A nanobody against a fungal IF5A domain

The starting design is a nanobody of 116 residues that sits against a helix, a strand and the neighbouring loops of a translation elongation factor IF5A C-terminal domain-containing protein from Rachicladosporium. All structures and binding outcomes here are predictions drawn from modelled complexes, not measurements.

Target sequence: MADEAQPVDRKRELQLSTLKDDGTLVLLNPDGSTYDDLKLPDNDTGKRIKKLYDLGHIFNVVVQTDDNGKDEVVDVVGTS

Starting nanobody sequence: EVKLVESGGGLVQPGGSLRLSCAASGSISSFPFIGWYRQTPGKQRDLVADISSAGILDYGDSVKGRFTISRDNTKNTVYLQMNSLKPEDTAVYYCYGDGINLERYWGQGTQVTVSS

The predicted pose of the binder on its target:
């Protein structure tokens, strides 16, 4: 595998594939693999995600990595 | 870019009513959500009400049954009818929308004060 990539961006945009009943966000990495470590946040962003998902809207979730290397959901953005 | 401008705020006695209007500078019919948040000093903005592009209404728990959101897409305007106002409803009310690319639009806010 090639060279070490640039330091991981603090924010990345991953498309939401599925919101599970237990609140798990199934996100799609750019390579098509899934990232399902994160739960729907208990805040306004989480409410937006749930409402957009139930509306059938296709969107990306913004994941931010904090100073401790922990990921969190911080926003929603359009795919276009 | 869409600009949102609120109007209709003011001072009202407990039990009174106000109607807020939010005029948009462009089309809002395709916005996934458009509506109202409010903010008291030192707190985060809370959802008051919004309406989806599919016409689904959502209300904050504290305003259900007292507030009614509506939209006139031909005028690019959203309204908030506030009845049975309580001192707890005192806040700056912001028109808010998610655009089609989920850009967040906010108005400048209008003060609502409920006081005897």
């Amino acid at each position: 595998m090639a060279d070490e990539a640039q330091p991981v961006d603090r924010k990345r945009e991953l498309q939401l594939s599925t919101l599970k009943d237990d609140g798990t966000l199934v996100l799609l990495n750019p390579d098509g693999s899934t990232y399902d470590d994160l739960k729907l946040p208990d805040n306004d962003t989480g409410k937006r995600i749930k409402k957009l998902y139930d509306l059938g809207h296709i969107f990306n979730v913004v994941v931010q990595t904090d100073d401790n290397g922990k990921d969190e959901v911080v926003d929603v953005v359009g795919t276009s | 870019e869409v600009k949102l401008v609120e109007s209709g705020g003011g001072l009202v006695q407990p039990g009174g009513s106000l109607r807020l209007s939010c005029a948009a500078s462009g089309s809002i019919s395709s916005f996934p959500f458009i509506g109202w948040y409010r903010q008291t000093p030192g707190k985060q903005r809370d959802l008051v009400a919004d309406i989806s592009s599919a016409g689904i209404l959502d209300y904050g728990d504290s305003v259900k049954g007292r507030f009614t959101i509506s939209r006139d897409n031909t005028k690019n305007t959203v309204y908030l009818q506030m009845n049975s106002l309580k001192p707890e409803d005192t806040a700056v009310y912001y028109c808010y929308g998610d655009g089609i690319n989920l850009e967040r639009y906010w108005g400048q806010g209008t003060q609502v004060t409920v006081s005897s």

Residues are numbered sequentially along each chain, not by an antibody scheme. In the binder's CDR1, Pro32 rests on the target's Leu52, and Phe33 on its Lys51, Leu52 and Leu55. In CDR2, Asp50 and Asp58 form salt bridges with target Lys51, while framework Tyr37 hydrogen-bonds to target Asp44. In CDR3, Asp98 pairs with target Arg48, and Arg104 lies against that same arginine. The binder's Asn101 bonds backbone to backbone with target Gly78, and its Leu102 nestles among target Leu52, His57, Phe59, Val76, Val77 and Gly78.

The first candidate combines I100F and R104Y in CDR3, and with both made, binding would probably be compromised. The binder's Ile100 only grazes target His57, and its Arg104 lies against target Arg48 despite their like charges. The version with two aromatic rings finds no reliable pose, and the blame cannot be divided between them.

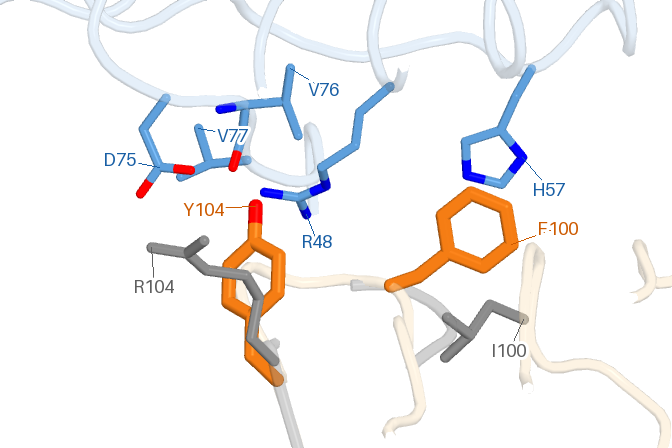
I100F and R104Y, laid onto the earlier design's pose near target Arg48, His57 and Val76, with old side chains gray, new ones orange and target residues blue. In every panel, a dashed line is a polar contact in that particular model; only those that persist from model to model count as bonds in the text.

With L102Y and R104K, predicted binding weakens, and the complex has no dependable arrangement. Lysine keeps the charge at binder position 104, whereas tyrosine brings a larger ring and a hydroxyl into the mostly nonpolar site around target Leu52 and Phe59. Crowding is plausible, though this pair does not isolate it.

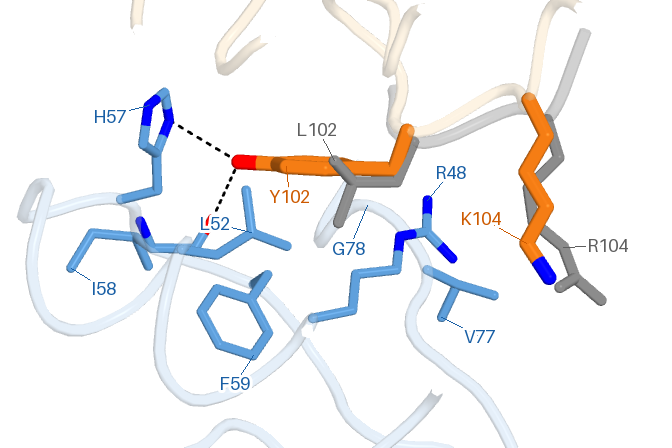
L102Y and R104K beside target Arg48, Leu52, His57 and Phe59.

In the S52V variant, the modelled interaction is weakened. The binder's Ser52, in CDR2, only brushes target Leu55. Valine might seem a better neighbour for a leucine, yet no convincing pose emerges, perhaps because a branched side chain fits poorly here.

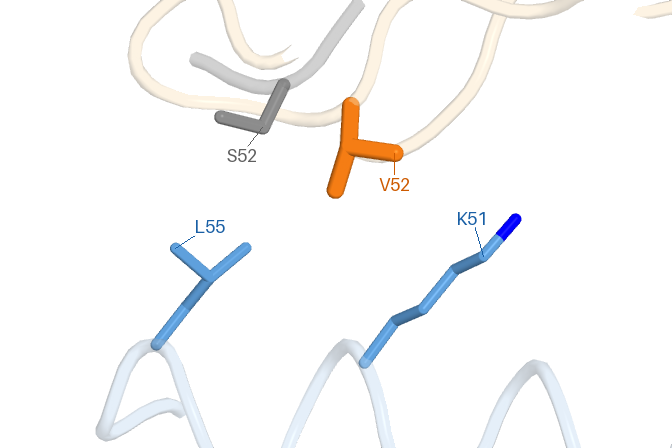
S52V near target Lys51 and Leu55.

R104Y alone takes predicted binding below the running best, which is still the starting design. Removing the binder's positive charge beside target Arg48 ought to relieve repulsion, but the variant has no settled pose. The arginine apparently offers something that tyrosine cannot.

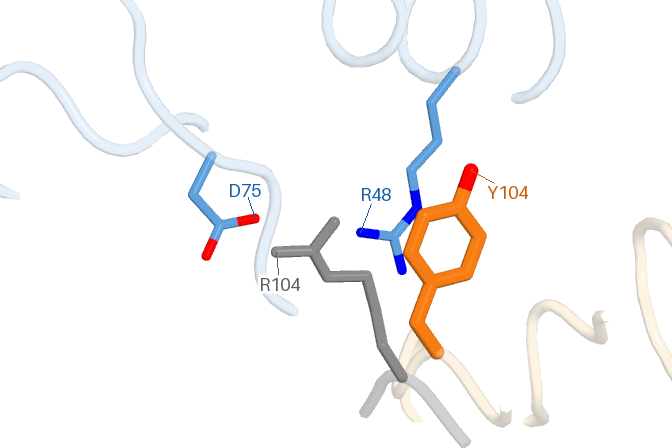
R104Y near target Arg48 and Asp75.

Calculations indicate that P32V favors complex formation, and this candidate becomes the running best. The binder's Pro32 packs against target Leu52, whereas valine only skims Leu52, Leu55 and His57. These contacts do not explain the gain, although releasing proline's backbone constraint may let CDR1 settle more comfortably.

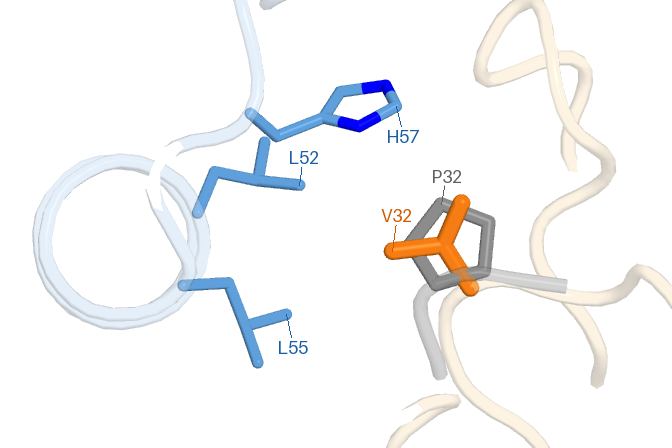
P32V beside target Leu52, Leu55 and His57.

The expected effect of Y96Q with L102P on affinity is severely detrimental, and no reliable pose remains. The binder's Tyr96 barely reaches target Lys51, but its Leu102 fills the nonpolar site and here also makes a backbone hydrogen bond with target Arg48. Proline could disturb both packing and loop shape, though the glutamine may share responsibility.

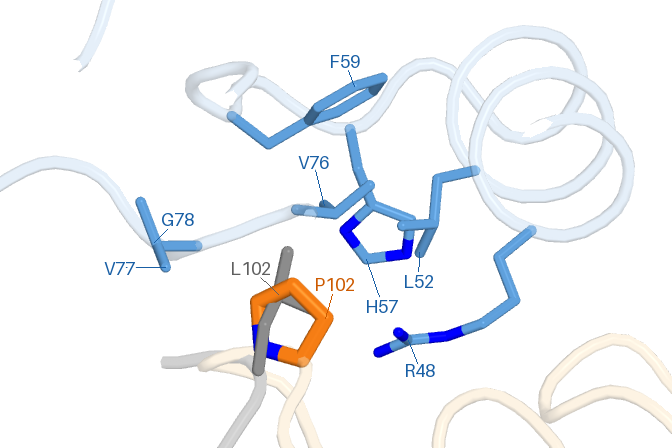
L102P among target Arg48, Leu52, Phe59 and Val76.

If V32P and I100K were made together, binding would probably suffer. Both binder positions keep their faint contacts, 32 with target Leu52, Leu55 and His57, and 100 with His57. Restoring proline undoes the earlier favorable substitution and could account for the decline, so the lysine's own effect is unknown.

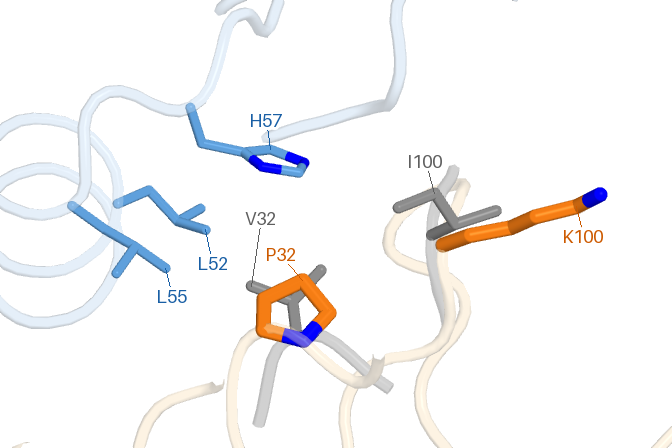
V32P and I100K near target Leu52, Leu55 and His57.

With F33Y and R104M, computed binding weakens. Tyrosine covers target Lys51, Leu52 and Leu55 as phenylalanine does. Methionine still leans on target Arg48 but cannot keep the salt bridge that the binder's Arg104 makes with target Asp44 in the running best. Binder Tyr37 also loses its hold on Asp44, and Asn101 its backbone bond to target Gly78. These polar losses may explain the result, but neither substitution can be singled out.

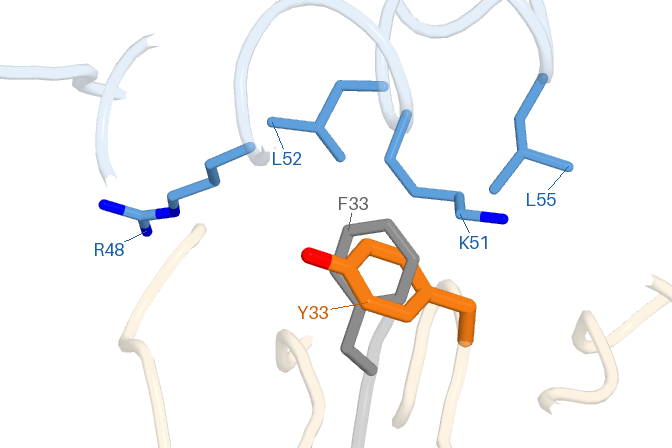
F33Y beside target Arg48, Lys51, Leu52 and Leu55.

In the F33E variant, the predicted interaction is greatly weakened, with no trustworthy pose. Glutamate could in principle pair with target Lys51, but it replaces a binder ring that covers both this lysine and target Leu52 and Leu55. The patch seems to need nonpolar cover more than another charge.

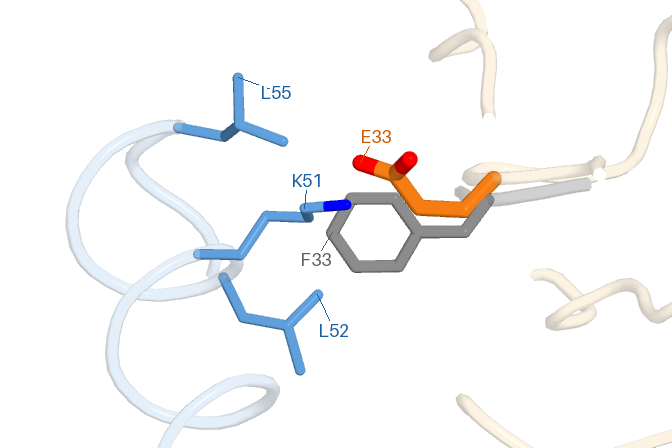
F33E facing target Lys51, Leu52 and Leu55.

I56T leaves predicted binding about level with the running best, and it is not carried forward. Neither isoleucine nor threonine at this CDR2 position keeps a lasting contact with the target, which probably explains why the added polarity matters so little.

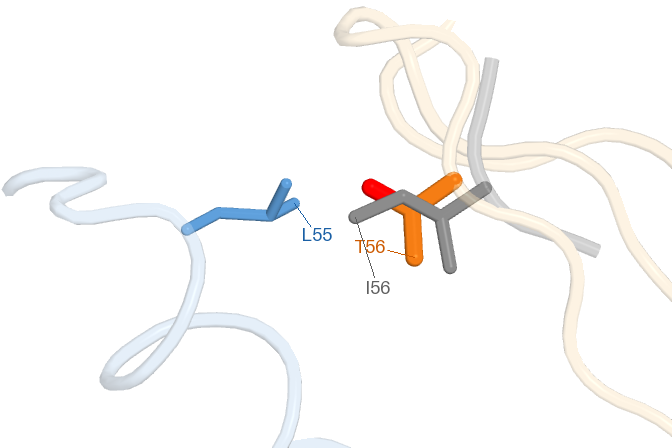
I56T with target Leu55.

The modelling indicates that Y96W disfavors complex formation. The binder's Tyr96 lightly touches target Lys51, and tryptophan makes no persistent contact. So small a loss hardly explains the outcome, though the larger ring may sit awkwardly at the base of CDR3.

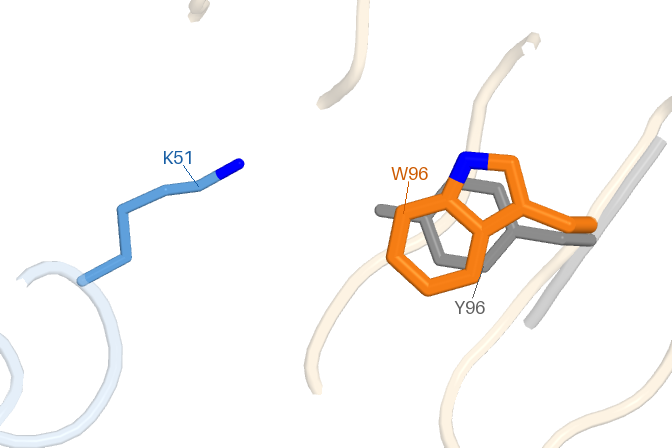
Y96W with target Lys51.

The expected effect of D98W with I100E on affinity is beneficial, and both enter the running best. Binder position 98 trades its salt bridge with target Arg48 for packing against Arg48 and Val76, while Glu100 gains a backbone hydrogen bond with target His57. The target's Arg48 also acquires new binder partners, packing against Phe33, hydrogen-bonding to Tyr37 and pairing with Asp50, and the like-charged Arg104 no longer crowds it. An aromatic face suits arginine's flat, charged end, and this reorganization may drive the gain, but the credit belongs to the pair.

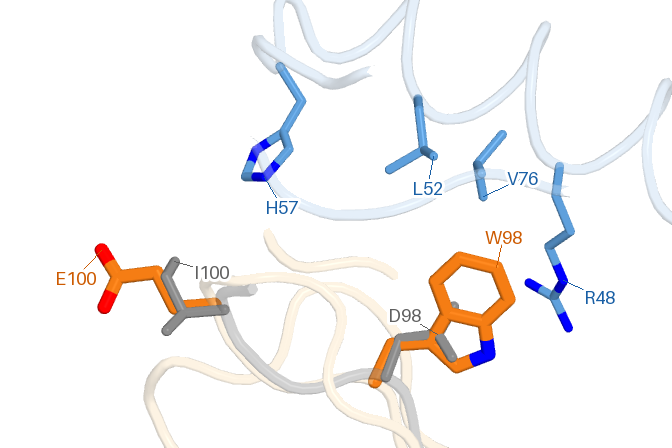
D98W and I100E beside target Arg48, His57 and Val76.

If L102F were made, binding would probably be badly compromised. The binder's Leu102 now packs against target Leu52, His57, Val77 and Gly78, and with phenylalanine no dependable pose is found. Both side chains are hydrophobic, so the site appears to select for size and shape as well.

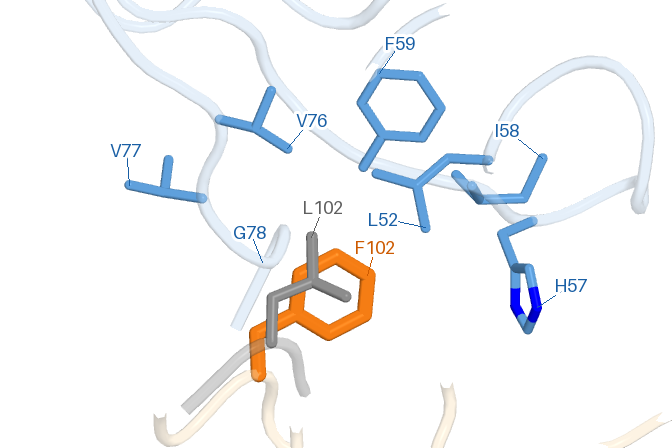
L102F among target Leu52, His57, Val77 and Gly78.

With N101Y, predicted binding weakens sharply. The binder's Asn101 rests on target Gly78 and hydrogen-bonds to the backbone of Thr79 and Ser80, with a further bond to Ser80. Tyrosine merely grazes Gly78 and Ser80, and the bond between binder Glu100 and target His57 disappears too. A compact amide seems far better suited than a bulky ring to this exposed stretch of backbone.

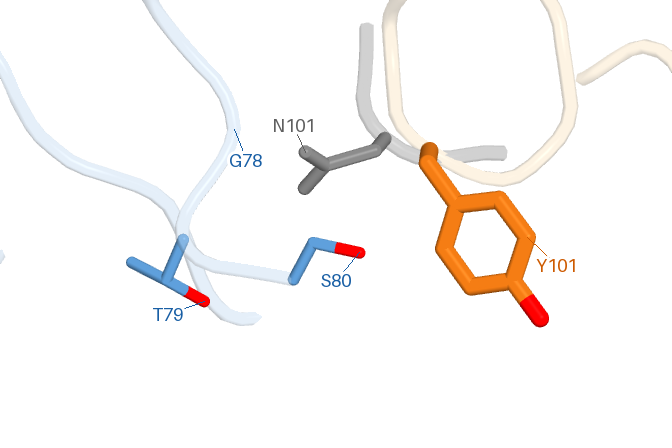
N101Y beside target Gly78, Thr79 and Ser80.

In the D58Q variant, the modelled interaction is much weaker and the pose uncertain. The binder's Asp58 forms a salt bridge with target Lys51. Glutamine can hydrogen-bond but is longer and neutral, which suggests that the charge pairing helps hold CDR2 in place.

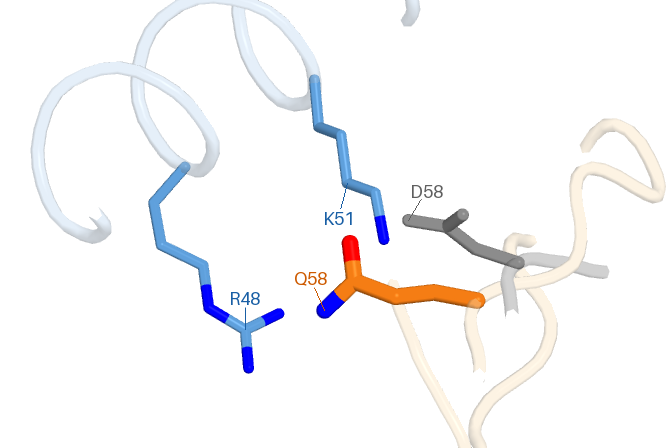
D58Q near target Arg48 and Lys51.

D50E raises predicted binding above the running best and is carried forward. Both acids at this CDR2 position form salt bridges with target Arg48 and Lys51, and the hydrogen bond from binder Tyr37 to target Asp44 is lost. No new contact accounts for the gain, but glutamate's extra methylene may let it meet the two positive charges with less strain.

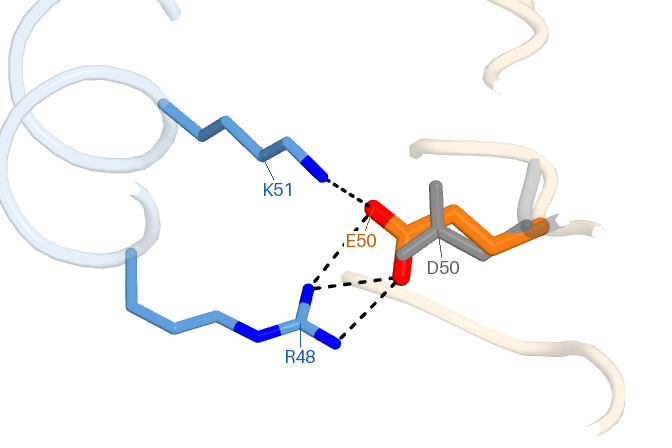
D50E with target Arg48 and Lys51.

Calculations indicate that L102N strongly disfavors complex formation. The binder's Leu102 lies against target Leu52, Val77 and Gly78, and asparagine, similar in size but polar, yields no reliable pose. Taken with the phenylalanine result, this suggests that the site needs both leucine's shape and its nonpolar character.

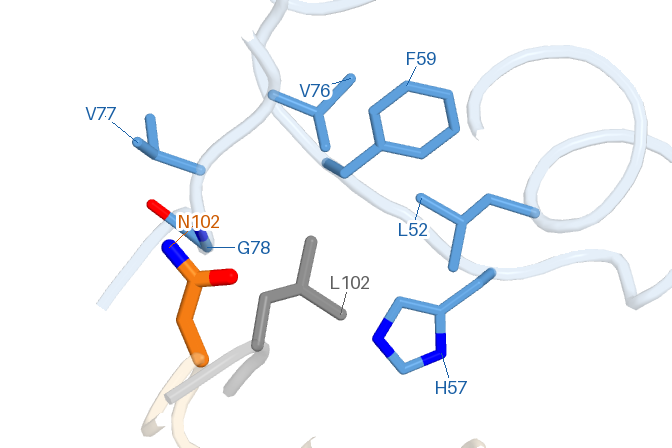
L102N, laid onto the earlier design's pose, among target Leu52, Val77 and Gly78.

The best design overall carries P32V, D50E, D98W and I100E. It is predicted to bind far better than the starting design, and its interface is modelled with confidence.

Final nanobody sequence: EVKLVESGGGLVQPGGSLRLSCAASGSISSFVFIGWYRQTPGKQRDLVAEISSAGILDYGDSVKGRFTISRDNTKNTVYLQMNSLKPEDTAVYYCYGWGENLERYWGQGTQVTVSS

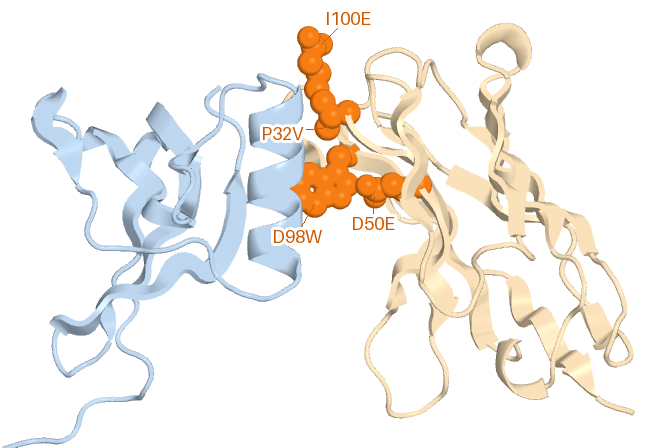
The whole final complex, with the target pale blue, the binder pale orange and the side chains that differ from the start as orange spheres.

The predictions favor a binder that surrounds the two positive charges on the target's helix and covers the nonpolar surface beside them. Acids at binder positions 50 and 58 meet target Lys51, with glutamate preferred at 50, where it also reaches Arg48. That arginine is further held by hydrogen bonds from the binder's Tyr37 and Tyr96 and by packing from Phe33 and Trp98, the latter favored jointly with Glu100. Binder Phe33 also covers target Leu52 and Leu55, the small Ser52 rests on Leu55, and valine is preferred to proline at 32.

Along the target's strand and tail, the predictions favor leucine at binder position 102, a compact hydrogen-bonding asparagine at 101, and arginine at 104, which in the final design pairs with target Asp75 and bonds to the backbone of Val76. They disfavor a ring or a polar side chain at binder position 102, tyrosine at 101 or 104, tryptophan at 96, valine at 52, an acid at 33 and a neutral amide at 58.